Substitutions in a minibinder against a gammaproteobacterial histidine kinase

The target was a histidine kinase from Gammaproteobacteria.

Target sequence: MISPSTAFGVFDWLRQVLRAAPGDLDQVPLAWARLDVDGCIRQLNSGWYELTGHRLSHCLGQPLANFLHPADVQAWSQALGQLRPARTEVLLLRYLTCSGERRWVEVRLRRRLGGFVASLGDITGQIQRRQSLQASHRSLSNLLDGLPMMVYRCRNNRHWSMEYVSAGCQELTGYRPEQLLDSRSLTFNDLIHPDDREHVWAEVQAGLQAQRAFVFDYRLLCADGQEKRVREHGNGIYAANGEVLGLEGVVLASA

Starting binder, 64 residues: MGFRFTPEKLENFLDTFRYLLRENLDYARIMAAVMKVIAYENDDEELYRFITRRQRELVEEFRQ

All structures and changes in binding were computed by a model that assessed predicted interfaces, and none was measured.

Step 1. With the starting design as the reference, I30T and A33S in the binder's second helix were together predicted to be neutral. Binder Ile30 had rested against target Leu140 and Tyr164, and the smaller threonine kept only Leu140. Binder Ala33 had grazed target Val250, whereas serine found no consistent partner. Small, uncharged polar side chains thus seemed tolerable at both positions, and the reference was unchanged.

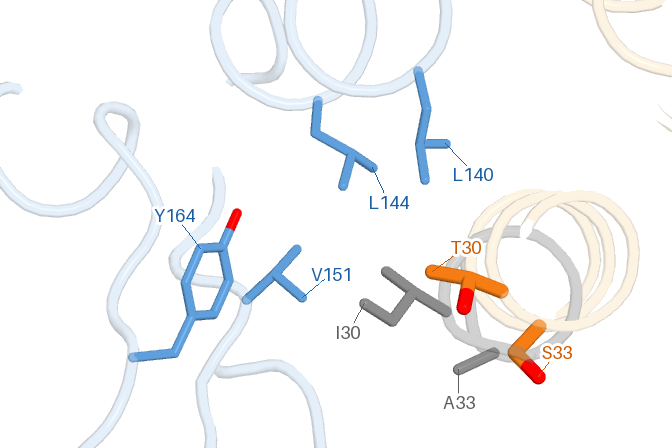
Binder substitutions I30T and A33S beside target Leu140, Leu144, Val151 and Tyr164, with old side chains in gray, new ones in orange and target residues in blue. The close-ups each come from a single predicted structure, whose polar contacts are dashed; some don't hold up in repeat predictions, and the text doesn't count them.

Step 2. The pair D26Q and V37E, also in the second helix, was predicted to weaken binding. In the reference, binder Asp26 formed a salt bridge with target Arg153, and binder Val37 lay against target His233 and Val250. The variant could not be placed reliably on the target. Removing the charge at position 26 or putting one next to a nonpolar surface at position 37 could each have been responsible.

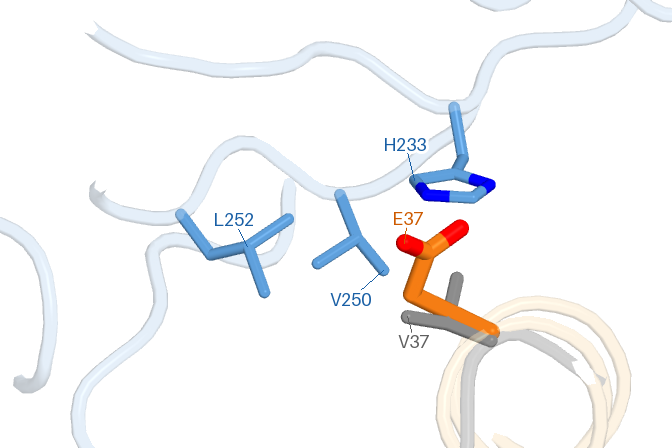
Binder substitution V37E with target His233, Val250 and Leu252.

Step 3. Combining L20E in the first helix with D26W in the second was predicted to be deleterious. Binder Leu20 had contacted target Ser136, and binder Asp26 had paired with target Arg153. The new contacts were uncertain. Glutamate may have been costly to bury, and tryptophan is bulky and cannot form a salt bridge, but the two effects were not separated.

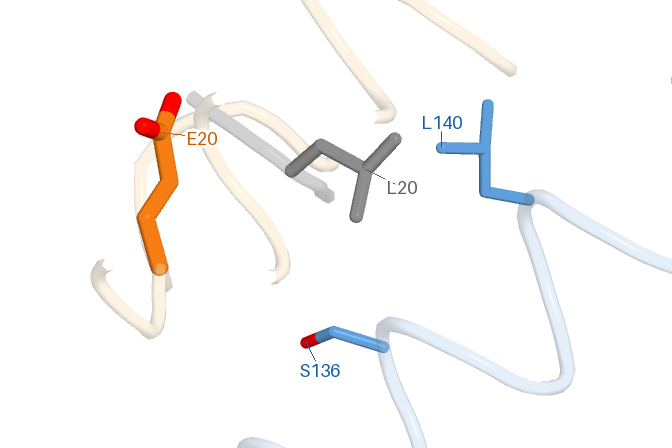
Binder substitution L20E with target Ser136 and Leu140.

Step 4. A harmful effect was predicted for F13Y in the first helix together with V34W in the second. Both original residues met hydrophobic partners: binder Phe13 touched target Leu147, and binder Val34 sat against target Leu144 and Val151. No dependable arrangement emerged for the variant. Tryptophan plausibly overfilled a space suited to valine, although the tyrosine hydroxyl may also have been unfavorable beside a leucine.

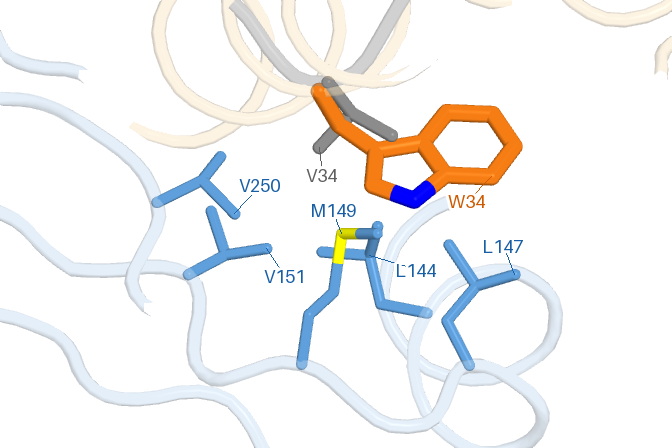
Binder substitution V34W with target Leu144, Leu147, Met149, Val151 and Val250.

Step 5. The second-helix substitutions V34F and E41D were predicted to weaken binding. Binder Val34 had fitted against target Leu144 and Val151, while binder Glu41 had made a salt bridge with target Arg231 and a hydrogen bond to target His233. With the variant's position unresolved, the cause could only be inferred. The aromatic ring may have crowded its neighbors, or the shorter aspartate may have fallen short of its partners despite keeping the charge.

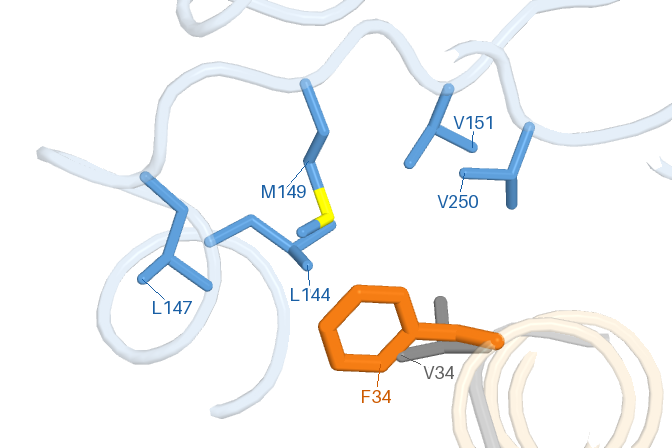
Binder substitution V34F with target Leu144, Leu147, Met149, Val151 and Val250.

Step 6. On its own, I30K was predicted to be deleterious. Binder Ile30 had packed against target Leu140 and Tyr164, and no reliable contacts could be assigned to the lysine. Because threonine had been tolerated in step 1, losing isoleucine was unlikely to be the whole explanation. More probably, a long, positively charged side chain did not suit this largely nonpolar patch.

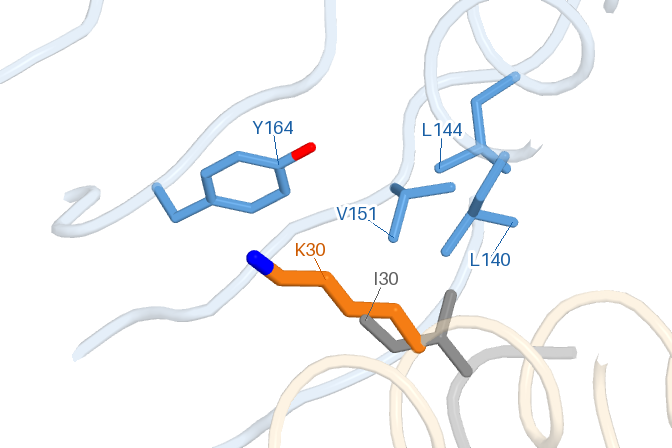
Binder substitution I30K with target Leu140, Leu144, Val151 and Tyr164.

Step 7. The single substitution V37N was predicted to be harmful. Binder Val37 had covered target His233 and Val250, whereas the variant had no well-defined binding mode. Asparagine is close to valine in size, which suggested that the difficulty lay in burying a polar amide. This reading also fitted the result with glutamate in step 2.

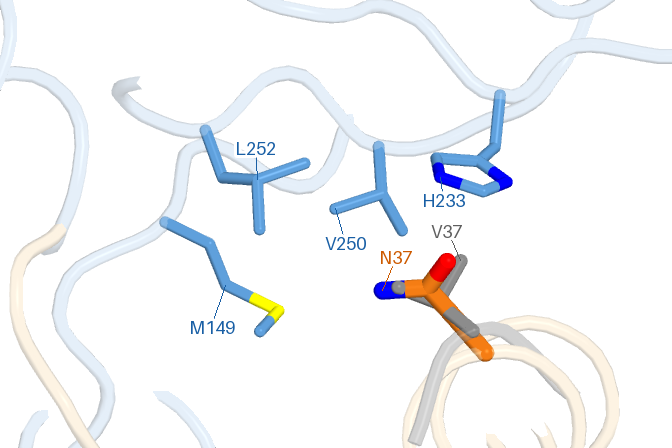
Binder substitution V37N with target Met149, His233, Val250 and Leu252.

Step 8. Introducing L20P into the first helix was predicted to weaken binding, so the starting design remained the reference. Binder Leu20 had leaned on target Ser136, and the modelled complex with proline was too uncertain to interpret. Proline lacks the backbone amide hydrogen that a helix uses, so it may have distorted the helix as well as removing leucine's packing surface.

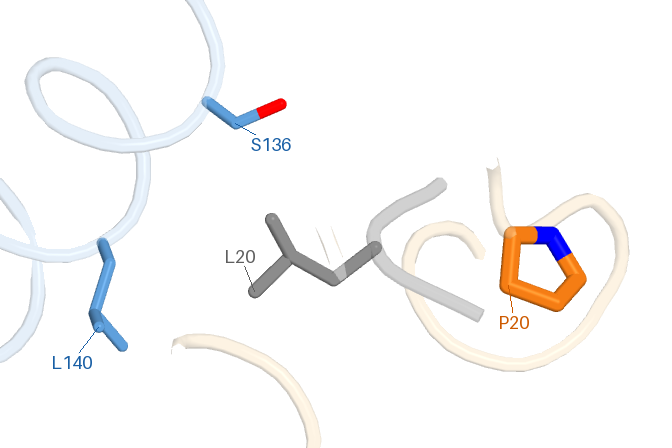
Binder substitution L20P with target Ser136 and Leu140.

Step 9. In the second helix, A33F was predicted to strengthen binding greatly. Where binder Ala33 had only brushed target Val250, phenylalanine lay across target His233, Gly234 and Gly249. Glycines have no side chain, so these strands probably offered a shallow hollow that a flat ring could fill and that alanine or serine left empty. The binder also shifted, separating binder Tyr19 from target Ser136 and binder Ile30 from target Leu140. The A33F variant became the reference.

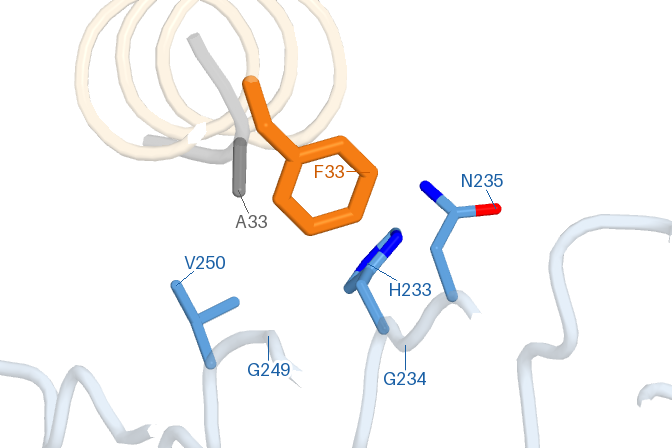
Binder substitution A33F with target His233, Gly234, Asn235, Gly249 and Val250.

Step 10. Together, F3S in the binder's N-terminal loop and R29K in its second helix were predicted to be strongly deleterious, and neither was kept. Binder Phe3 had packed against target Leu147 and Pro148. Binder Arg29 had formed a salt bridge with target Glu248, while lying near the like charge of target Arg153. The variant's placement was unreliable. Serine presumably gave up the aromatic packing, and lysine may not have reproduced arginine's geometry, but the loss could not be assigned to either alone.

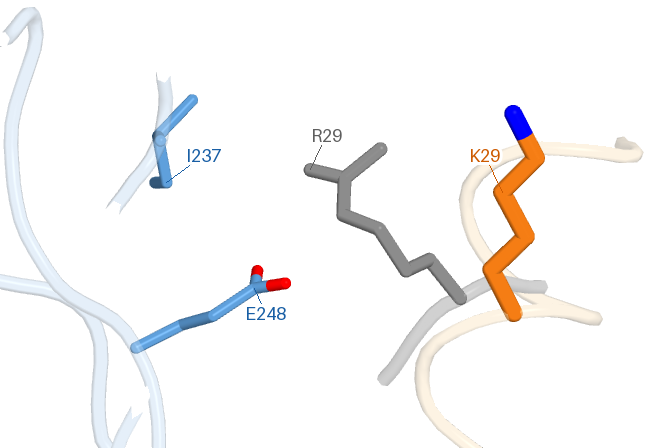
Binder substitution R29K with target Ile237 and Glu248.

Step 11. A neutral effect was predicted for D26E. Glutamate at binder position 26 made the same salt bridge to target Arg153 as aspartate had, and binder Tyr19 regained its contact with target Ser136. The pairing apparently accommodated either length of acidic side chain. The reference retained aspartate.

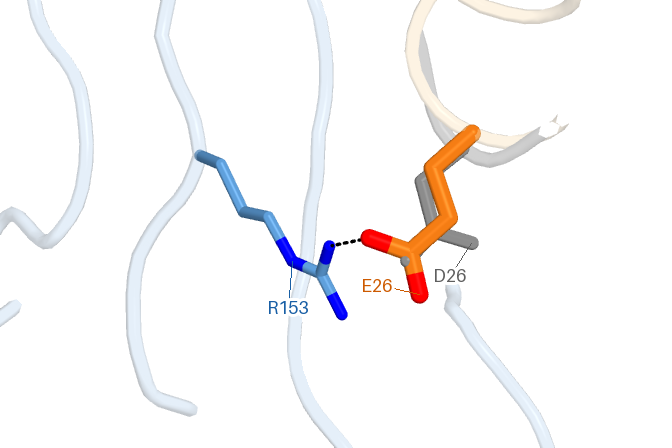
Binder substitution D26E with target Arg153.

Step 12. The combination of N12E in the first helix and I30L in the second was predicted to be beneficial. Binder Asn12 had scarcely reached target Leu143, whereas glutamate packed against it. Binder Ile30 contacted target Glu248 in the reference, and leucine added target Val151 and Tyr164, perhaps because its branch lies farther from the backbone. Elsewhere, binder Arg29 gained target Ile237, and binder Met1 lost target Pro148. Either substitution could have supplied the benefit, and both were carried into the new reference.

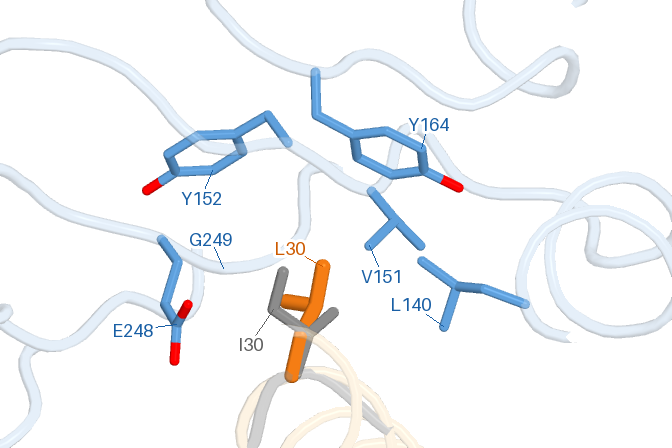
Binder substitution I30L with target Leu140, Val151, Tyr152, Tyr164, Glu248 and Gly249.

Step 13. In the third helix, F50E was predicted to be harmless but to bring no advantage. Neither side chain at binder position 50 touched the target consistently, which probably explained the indifference. Binder Met1 recovered target Pro148, while packing was lost between binder Arg29 and target Ile237 and between binder Glu41 and target His233. The reference stayed as it was.

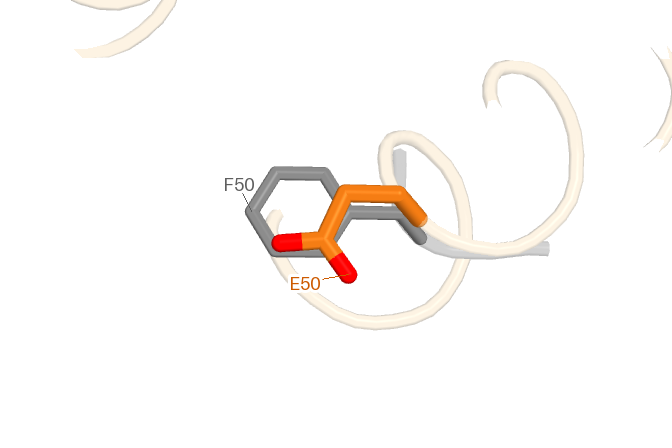
Binder substitution F50E, with no target residue close enough to be drawn.

Step 14. Pairing Y27D in the second helix with F50E was predicted to be helpful. Binder Tyr27 had lain against target Ser136, His137 and Leu140. Aspartate kept the contact with Leu140, hydrogen-bonded to His137 and formed a salt bridge with target Arg153, while binder Asp26 exchanged its own bridge to that arginine for a backbone hydrogen bond. Binder Leu20 also reached target Leu140, and binder Asn24 reached target Leu133. Since F50E alone had been neutral, the gain most likely came from Y27D, whose carboxylate suited the neighboring histidine and arginine. Both substitutions entered the reference.

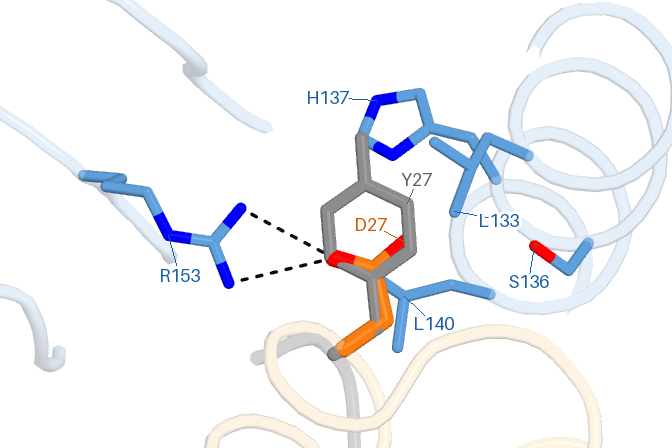
Binder substitution Y27D with target Leu133, Ser136, His137, Leu140 and Arg153.

Step 15. The substitutions T16Q in the first helix and D43G in the loop after the second were predicted to be neutral. Glutamine preserved the packing of binder Thr16 against target Ser139 and Leu143 and added a hydrogen bond to that serine. Glycine gave up the marginal contact of binder Asp43 with target Met1 and Ile2. Binder Tyr19 and Leu20 lost target Ser139 and Leu140, respectively, which may have offset the new bond. Neither substitution was retained.

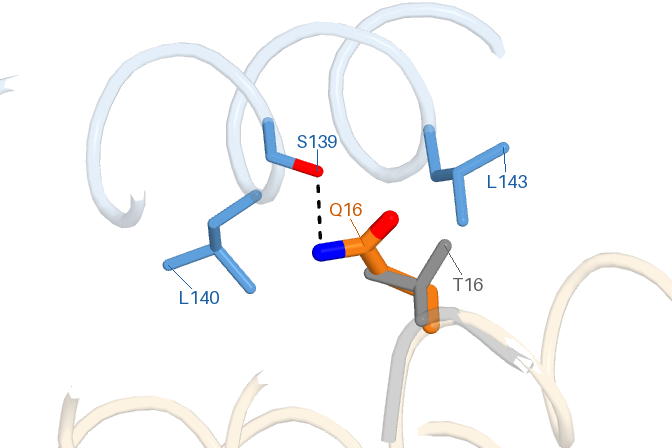
Binder substitution T16Q with target Ser139, Leu140 and Leu143.

The highest-ranked design in the series was that of step 14, carrying N12E, Y27D, I30L, A33F and F50E. It was predicted to bind far more strongly than the starting design, and its interface was modelled with confidence.

Final binder: MGFRFTPEKLEEFLDTFRYLLRENLDDARLMAFVMKVIAYENDDEELYREITRRQRELVEEFRQ

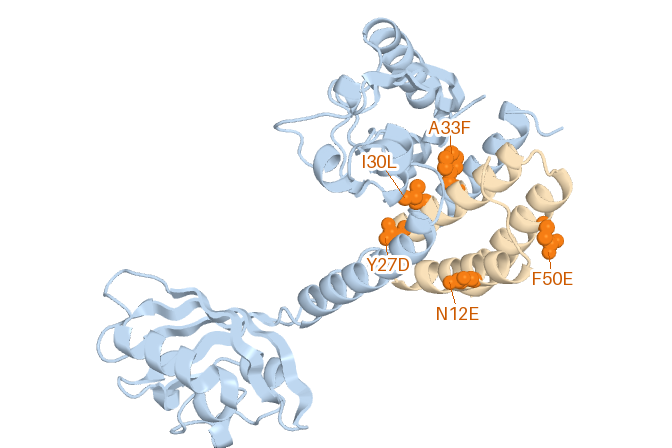
The whole final complex, with the target in pale blue, the binder in pale orange and the side chains that differ from the start as orange spheres.

Overall, the predictions favored a hydrophobic face on the binder's second helix, with side chains sized to the target surface. The clearest preference was for an aromatic ring at binder position 33, over target Gly234 and Gly249, where in the final model it also met target Phe8 and Phe11. Around it, the favored design had leucine at position 30 and compact valines at 34 and 37. Binder Phe3, Phe13 and Leu20 extended the nonpolar surface over target Leu140, Leu143 and Leu147, joined by binder Met31, which was never varied.

Complementary charges flanked this face: binder Asp27 paired with target Arg153, binder Arg29 with target Glu248, and binder Glu41 with target Arg231. Binder position 26 accepted either acid when tested, and position 50 mattered little. Single substitutions argued against lysine at binder position 30, a polar side chain at 37 and proline at 20. Less directly, because the changes came in pairs, the predictions also disfavored large aromatics at 34, a charge at 20 or 37, removal of the acid at 26, and shorter side chains at 3, 29 or 41.